The surface the binder covers is built mainly from two helices of the target, one carrying Arg48, Arg51 and Leu52, the other Tyr106, Arg107, Glu110, Val111, Arg113 and His114. Strand residues Arg22, Ala121, Val123 and Glu125 flank them, with Arg4, Lys13 and Asp104 in loops. It is rich in arginine, with a few acidic and greasy spots between. The target is the S-adenosylmethionine decarboxylase proenzyme from a Chloroflexota bacterium, and the binder is a nanobody. Structures and outcomes alike are computed: each result is a modelled shift in binding, not one observed at the bench. Numbering runs sequentially along each chain.

Target: MTRRVIPTPYREKEREALVLGRHLLCEFWECDPQVLNSRRTLLTALRRAVRLSGGTLLGIKSHAFKPYGVSAVALLGESHMSIHTWPELGYAAVDVFTCGTTMDPYRGVEVLRHTLRAGRAIVREVERGPRVGEDG

Starting binder, the first baseline: QVKLQESGGGLVQPGGSLRLSCASSVPLSNFLRVGWYRQAPGKQRELVAGIIGYWYPTYADSVKGRFTISRDDAKNTVFLQMNSLTTEDTAVYYCNAERITGDDLINYWGQGTQVTVSS

The predicted pose of the binder on its target:
Amino acid sequence: MTRRVIPTPYREKEREALVLGRHLLCEFWECDPQVLNSRRTLLTALRRAVRLSGGTLLGIKSHAFKPYGVSAVALLGESHMSIHTWPELGYAAVDVFTCGTTMDPYRGVEVLRHTLRAGRAIVREVERGPRVGEDG
Amino acid sequence: QVKLQESGGGLVQPGGSLRLSCASSVPLSNFLRVGWYRQAPGKQRELVAGIIGYWYPTYADSVKGRFTISRDDAKNTVFLQMNSLTTEDTAVYYCNAERITGDDLINYWGQGTQVTVSS
Repeated sequence: MTRRVIPTPYREKEREALVLGRHLLCEFWECDPQVLNSRRTLLTALRRAVRLSGGTLLGIKSHAFKPYGVSAVALLGESHMSIHTWPELGYAAVDVFTCGTTMDPYRGVEVLRHTLRAGRAIVREVERGPRVGEDG
Repeated sequence: QVKLQESGGGLVQPGGSLRLSCASSVPLSNFLRVGWYRQAPGKQRELVAGIIGYWYPTYADSVKGRFTISRDDAKNTVFLQMNSLTTEDTAVYYCNAERITGDDLINYWGQGTQVTVSS
């Protein structure tokens, strides 16, 4: 069925470059609770993060929960950027996924960390579309 | 006003080492990104190394494995350790920092420090 992932000799160079996307998974702790509970502030922060990271914004959907919390997802020409907040914990879960080379996902993460005033942050980078032939 | 002051440049033989320092008049935590650029005679200014926030540094291919960027927030100083220098590394080295201001970025530049690699 999926013969499009083909282990041909001339594709070995492409295999080394076949990381289709970079996905940053971010844990932001000790954030400003008022920012985390403000849908308007978070949408502004997402637009800023997209622009300053070199991304192309296609649209944003968001939802404010009761009694607290906001979820927002920005669809990009390069994939997406999302944030989910727990103001009562001072915590935000953020992810930045890019498939292109024109966007720098770490710029987006840092803009969001700065806006949220996160006192502690953990970022893990996951490669998406792993290379063919690496037994995984 | 943000000021960046480089030091540590000079004349060195091929294979030698230098350590550049960049002192900032404000805490490094104010910047989105800090880094080093260089400009050789007759060439465009090019990125050498950079750090966004506190994440993994990035390096130009030509210096990877030989140069190491670091930051010391207690001293408000960014460093560039340059090892195994070659004549191709001869350039003016500039400290750069980017700061978020509202919806824009402002870039700050030092005045540069000369690095000359020759026999």

Step 1 combines three replacements: leucine 32 to tryptophan in CDR1, glycine 53 to glutamine in CDR2 and isoleucine 100 to valine in CDR3. Leu32 rests against target Glu110, Gly53 only grazes it, and Ile100 sits against Leu52 and Val111. The trio is predicted to bind more weakly, so the baseline stays. Trp32 reaches Tyr106, Arg107 and Glu110, but Val100 now meets only Glu110, and the binder's Trp55 loses its hydrogen bond to Glu110. The smaller valine may fill its greasy spot less well, though the three changes cannot be separated.

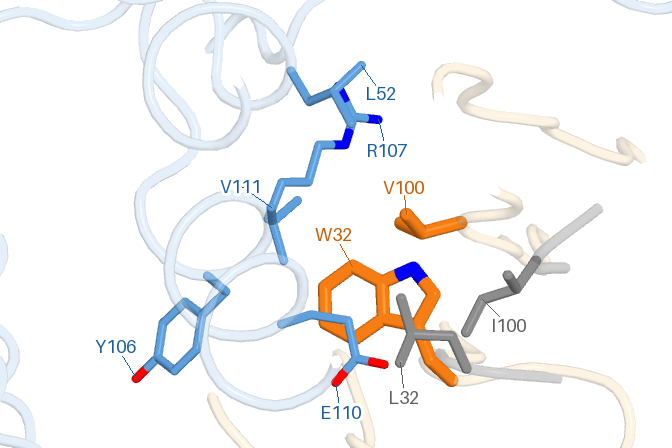
Close-up of leucine 32 to tryptophan and isoleucine 100 to valine, old side chains gray, new ones orange, and target residues Leu52, Tyr106, Arg107, Glu110 and Val111 blue. Dashes in these pictures mark polar contacts in a single prediction; the text follows the consensus of the predictions, so the two can differ.

Step 2 is a single CDR3 replacement, leucine 105 to tyrosine. Leu105 lies against target Leu52. The variant ranks better in the prediction and becomes the baseline. Tyr105 stacks up against Arg107 and hydrogen-bonds to it, while the binder shifts so that Leu32 also reaches Tyr106 and Arg107, and Arg33 forms a salt bridge with target Asp104. A likely reason is that an aromatic ring with a polar hydroxyl suits an arginine better than a plain greasy chain does.

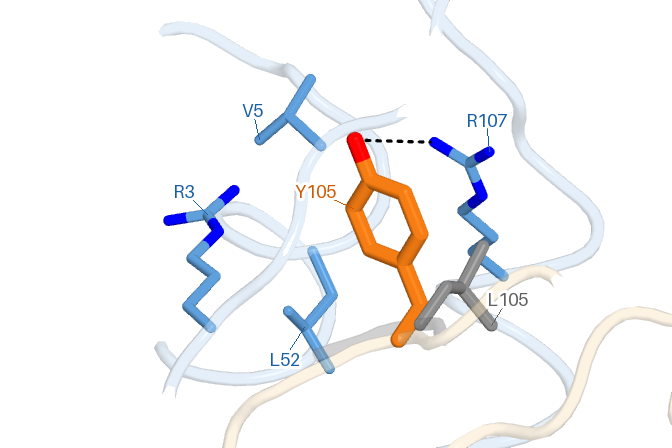
Close-up of leucine 105 to tyrosine, with target residues Arg3, Val5, Leu52 and Arg107.

Step 3 brings leucine 32 to phenylalanine, tryptophan 55 to tyrosine and threonine 58 to tyrosine. Leu32 now touches Tyr106, Arg107 and Glu110; Trp55, in CDR2, covers Tyr106, Val109 and Val123; Thr58 has no lasting contact. The predicted effect is negative, and the baseline is kept. Phe32 holds the same three neighbors, but Tyr55 loses its hold on the target and Tyr58 finds none. The lost aromatic surface at 55 is a plausible cause, not an isolated one.

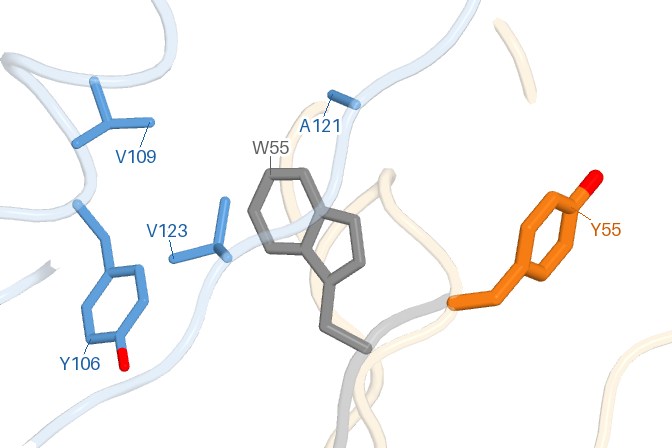
Close-up of tryptophan 55 to tyrosine, with target residues Tyr106, Val109, Ala121 and Val123.

Step 4 tests threonine 58 to tyrosine alone, starting again from a residue without steady contact. The score barely moves, so the baseline does not change. Tyr58 just brushes target Tyr10, while the binder's Trp109 drops its contact with Ile6. Position 58 probably lies too far out for a larger side chain to matter much.

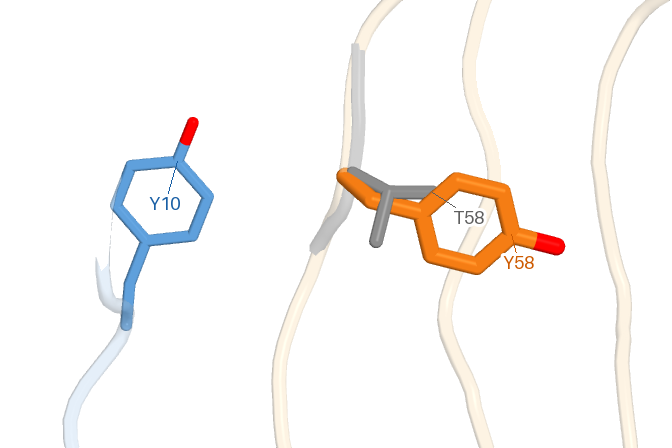
Close-up of threonine 58 to tyrosine, with target residue Tyr10.

Step 5 joins tyrosine 56 to histidine, aspartate 103 to asparagine and tyrosine 105 to lysine. Tyr56 packs against Tyr106 and hydrogen-bonds to it, and its side chain also bonds to the backbone of Val123 and Glu125. Asp103 forms salt bridges with Arg48 and Arg51, and Tyr105 engages Arg107. The result is a large predicted loss, and the baseline stands. The model gives no trustworthy placement, so new contacts cannot be read. Removing a negative charge beside two arginines and adding a positive one near a third probably hurts, but the shares are unknown.

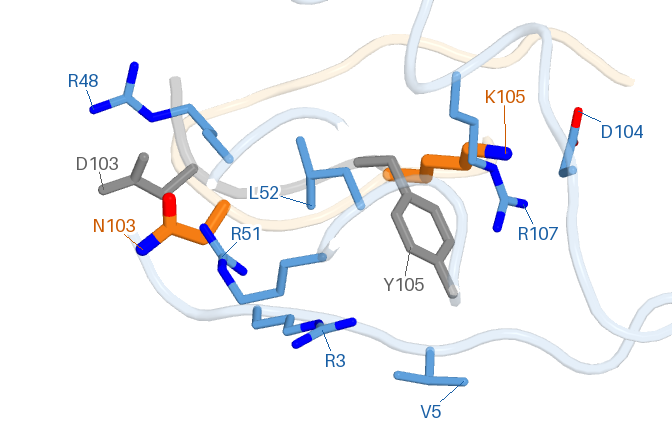
Close-up of tyrosine 105 to lysine and aspartate 103 to asparagine, with target residues Arg3, Val5, Arg48, Arg51, Leu52, Asp104 and Arg107.

Step 6 changes one CDR3 residue, glutamate 98 to arginine. Glu98 forms a salt bridge with target Arg107, though it also sits near the like-charged Asp104. The variant is far inferior by the score, and the baseline remains. Its pose is too uncertain to interpret. The simplest inference is charge: the replacement turns an attraction to Arg107 into a repulsion.

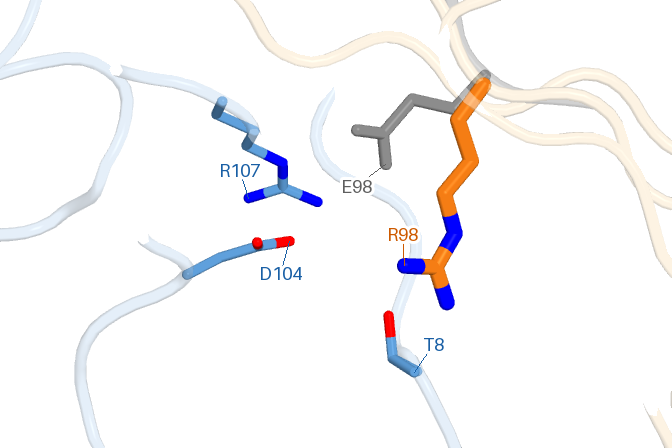
Close-up of glutamate 98 to arginine, with target residues Thr8, Asp104 and Arg107.

Step 7 pairs isoleucine 52 to leucine and tyrosine 56 to lysine with aspartate 104 to tyrosine. Ile52 sits on Tyr106, Tyr56 has the hydrogen bonds described above, and the binder's Asp104 forms a salt bridge with target Arg3. This set is predicted to bind much more weakly, leaving the baseline in place. Leu52 of the binder gains Arg107 and Glu110, but Lys56 has no steady partner, Tyr104 merely skims Arg3 and Arg51, and Arg33 loses its salt bridge with target Asp104. The lost polar contacts may outweigh the added packing.

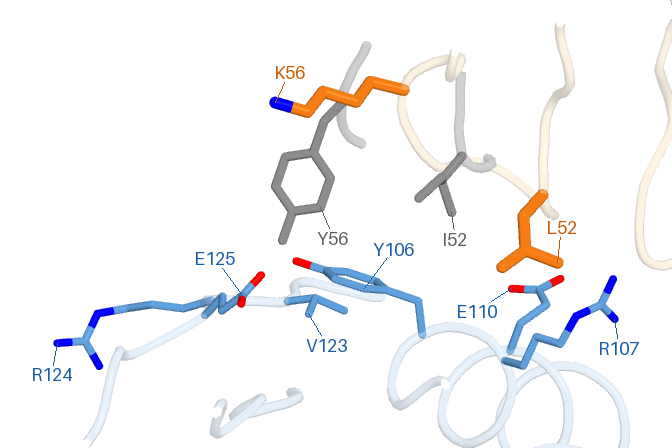
Close-up of tyrosine 56 to lysine and isoleucine 52 to leucine, with target residues Tyr106, Arg107, Glu110, Val123, Arg124 and Glu125.

Step 8 consists of leucine 32 to arginine, isoleucine 100 to asparagine and glycine 102 to valine. Leu32 covers Tyr106, Arg107 and Glu110, Ile100 touches Arg107 and Glu110, and Gly102 lightly meets Arg48 and Leu52. The predicted loss is large; the baseline is retained. No reliable pose emerges. Two greasy contact residues become polar or charged, which likely costs packing, but Val102 could contribute too.

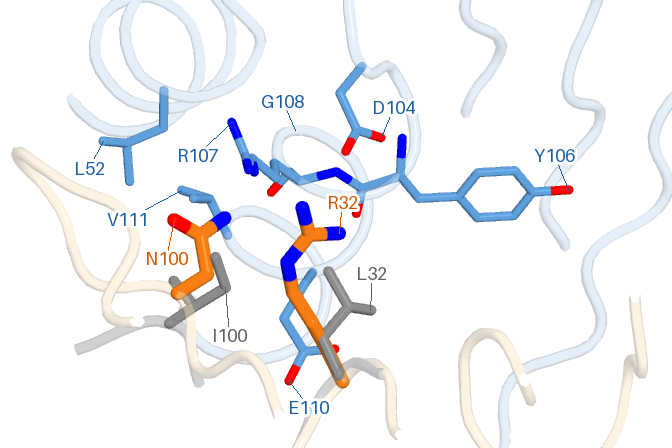
Close-up of leucine 32 to arginine and isoleucine 100 to asparagine, with target residues Leu52, Asp104, Tyr106, Arg107, Gly108, Glu110 and Val111.

Step 9 applies arginine 33 to methionine, threonine 101 to isoleucine and aspartate 104 to tyrosine. Arg33 pairs with target Asp104 despite lying near Arg107, Thr101 touches nothing steadily, and the binder's Asp104 pairs with Arg3. By the score the variant ranks far worse, and the baseline holds. The placement is again unreliable. Uncharged methionine cannot replace the salt bridge at 33, a probable but not isolated part of the loss.

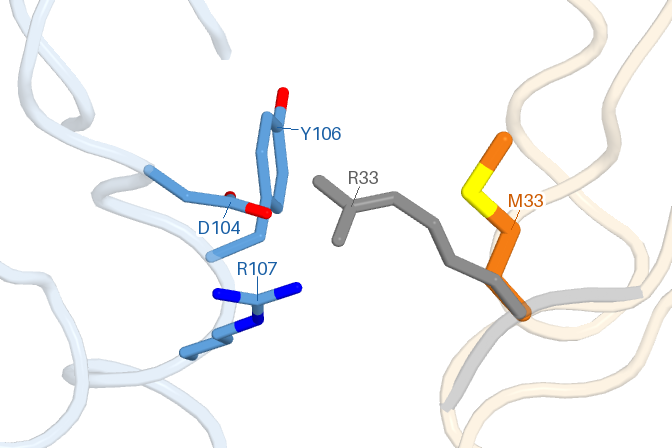
Close-up of arginine 33 to methionine, with target residues Asp104, Tyr106 and Arg107.

Step 10 puts in aspartate 103 to proline, aspartate 104 to isoleucine and asparagine 107 to glycine. Asp103 bridges Arg48 and Arg51, Asp104 pairs with Arg3, and Asn107 rests on Ile6. The computed effect is strongly negative, so the baseline carries on. With no dependable pose, the likeliest inference is that two negative charges facing arginines are missed, at least the one at 103.

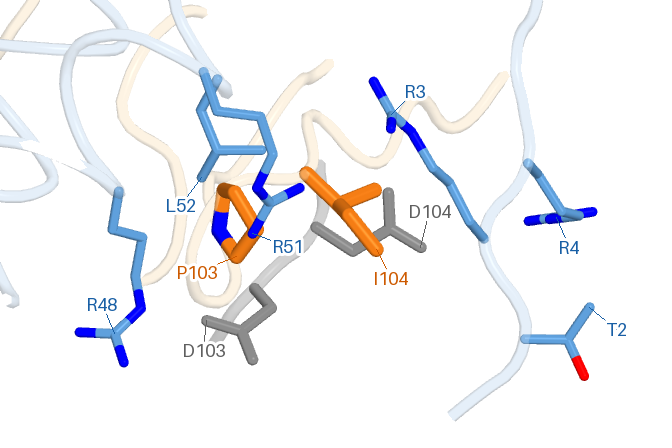
Close-up of aspartate 103 to proline and aspartate 104 to isoleucine, with target residues Thr2, Arg3, Arg4, Arg48, Arg51 and Leu52.

Step 11 is aspartate 104 to glutamine by itself, giving up the salt bridge with Arg3. The prediction is essentially level, and the baseline is unchanged. Gln104 grazes target Leu52, and Trp109 again leaves Ile6. The bridge to Arg3 therefore seems to contribute little.

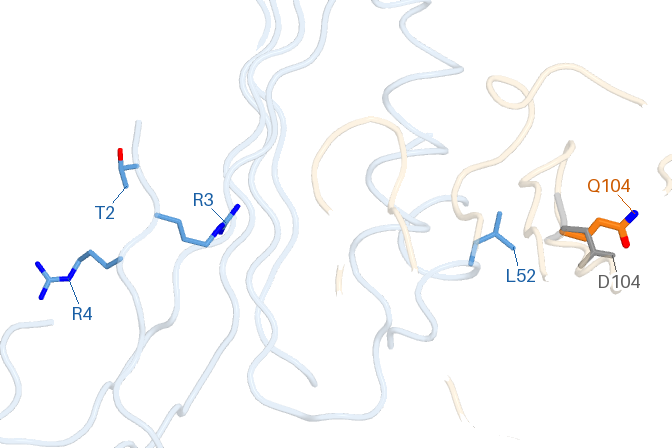
Close-up of aspartate 104 to glutamine, with target residues Thr2, Arg3, Arg4 and Leu52.

Step 12 introduces aspartate 103 to arginine, tyrosine 105 to arginine and tyrosine 108 to leucine. Asp103 holds Arg48 and Arg51, Tyr105 holds Arg107, and Tyr108 has no steady contact. A large predicted loss follows, and the baseline stays. The model cannot settle on a pose. Two new positive charges facing target arginines offer a natural explanation.

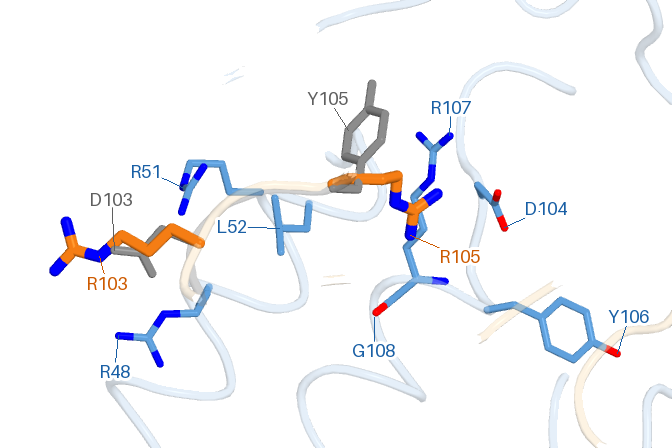
Close-up of tyrosine 105 to arginine and aspartate 103 to arginine, with target residues Arg48, Arg51, Leu52, Asp104, Tyr106, Arg107 and Gly108.

Step 13 isolates tyrosine 105 to aspartate, removing the ring that lies against Arg107. It is predicted to bind far more weakly, and the baseline survives. No credible contacts can be listed. A negative charge should suit Arg107, so the loss suggests that the ring's size and aromaticity matter more here.

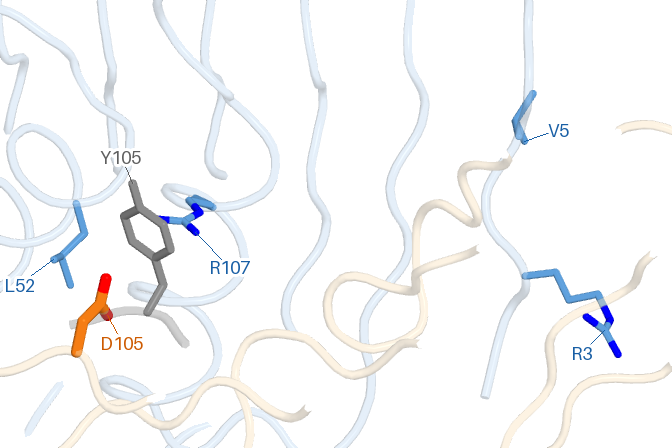
Close-up of tyrosine 105 to aspartate, with target residues Arg3, Val5, Leu52 and Arg107.

Step 14 merges tryptophan 55 to tyrosine, tyrosine 56 to lysine and isoleucine 100 to leucine. Trp55 covers Tyr106, Val109 and Val123, Tyr56 bonds to Tyr106 and the nearby strand backbone, and Ile100 touches Arg107 and Glu110. The predicted effect is positive, and this variant becomes the baseline. Tyr55 keeps Tyr106 and Val123, Lys56 shows no steady contact, and Leu100 moves onto Val111 and His114. Tyr105 adds Glu110 and now bonds to the backbone of Arg107. Better greasy packing by Leu100 is one possible reason; the contacts do not show which replacement helps.

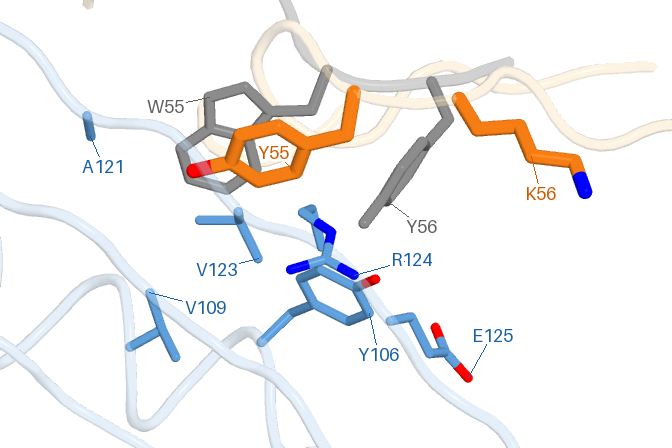
Close-up of tryptophan 55 to tyrosine and tyrosine 56 to lysine, with target residues Tyr106, Val109, Ala121, Val123, Arg124 and Glu125.

Step 15 takes leucine 32 to phenylalanine, threonine 58 to tyrosine and tyrosine 105 to leucine. Leu32 covers Tyr106, Arg107 and Glu110, Thr58 is idle, and Tyr105 spans Leu52, Arg107 and Glu110. The trio ranks far worse in the prediction, and the baseline remains. Phe32 trades Tyr106 for Val111, Tyr58 stays idle, and Leu105 keeps only Leu52. Losing the tyrosine's polar and aromatic contacts is the likeliest cause, though Phe32 may add to it.

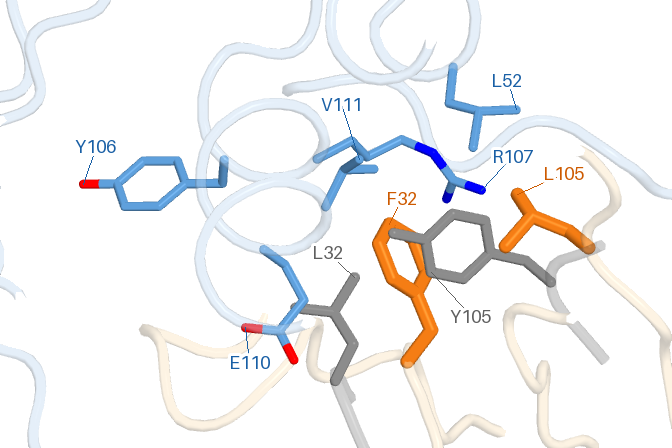
Close-up of leucine 32 to phenylalanine and tyrosine 105 to leucine, with target residues Leu52, Tyr106, Arg107, Glu110 and Val111.

Step 16 makes phenylalanine 31 to leucine, tyrosine 54 to serine and threonine 58 to tyrosine, all at positions without steady contact. It is superior by the score and becomes the baseline. Leu31 brushes Glu110, while Ser54 and Tyr58 touch nothing lasting. The binder shifts, and the backbone of Ser29 gains a hydrogen bond to Arg113. The direct contacts hardly explain the gain, which may come from the shift.

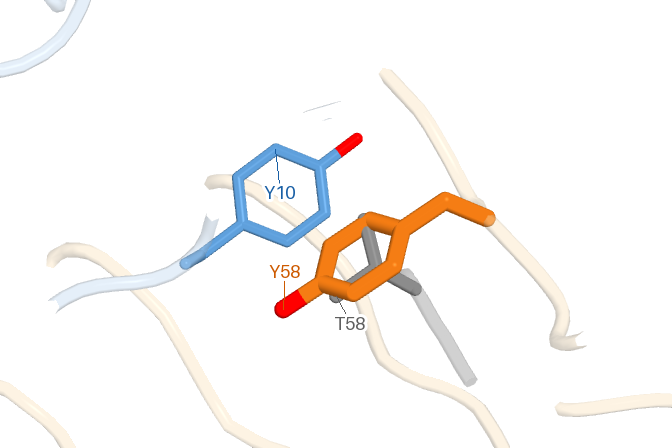
Close-up of threonine 58 to tyrosine, with target residue Tyr10.

This last baseline is the best design overall, with a large predicted gain over the start.

Best design: QVKLQESGGGLVQPGGSLRLSCASSVPLSNLLRVGWYRQAPGKQRELVAGIIGSYKPYYADSVKGRFTISRDDAKNTVFLQMNSLTTEDTAVYYCNAERLTGDDYINYWGQGTQVTVSS

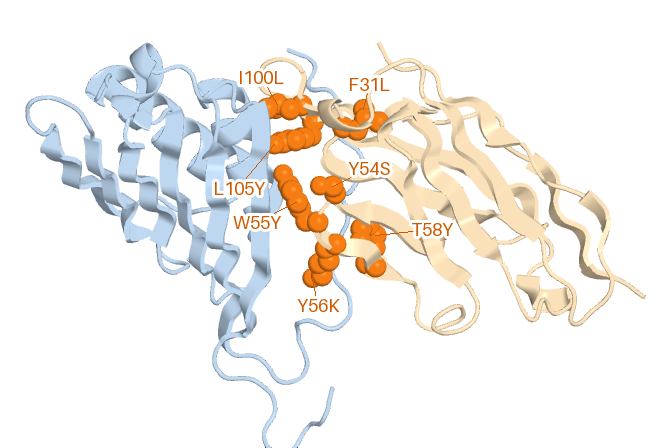
The whole final complex, target pale blue and binder pale orange, with side chains that differ from the start as orange spheres.

What this target wants, as far as the predictions go, is a binder that answers its arginines with acid and aromatic surface. They favor glutamate at 98, facing Arg107, where arginine alone brings a large loss. They favor aspartate at 103, between Arg48 and Arg51; asparagine, proline and arginine all accompany large losses there, though always with other changes. Tyrosine at 105 has the firmest support: it gains over leucine on its own, and aspartate on its own loses heavily. Lysine and arginine there appear only in losing combinations.

Arginine at 33, paired with target Asp104, looks worth keeping, and so does leucine at 32, where no replacement has ranked better, though none was tested alone. A greasy side chain suits 100, with leucine in the best design and polar asparagine in a poor one. Positions 55 and 56 depend on context: tyrosine and lysine each appear in both losing and winning sets. In the final model Tyr55 packs on Tyr106 and Val123, and Lys56 forms a salt bridge with Glu125 despite nearby Arg22. Positions 58 and 104 tolerate the single changes tried, to tyrosine and glutamine. Above all, the predictions advise against placing positive charge opposite Arg48, Arg51 or Arg107.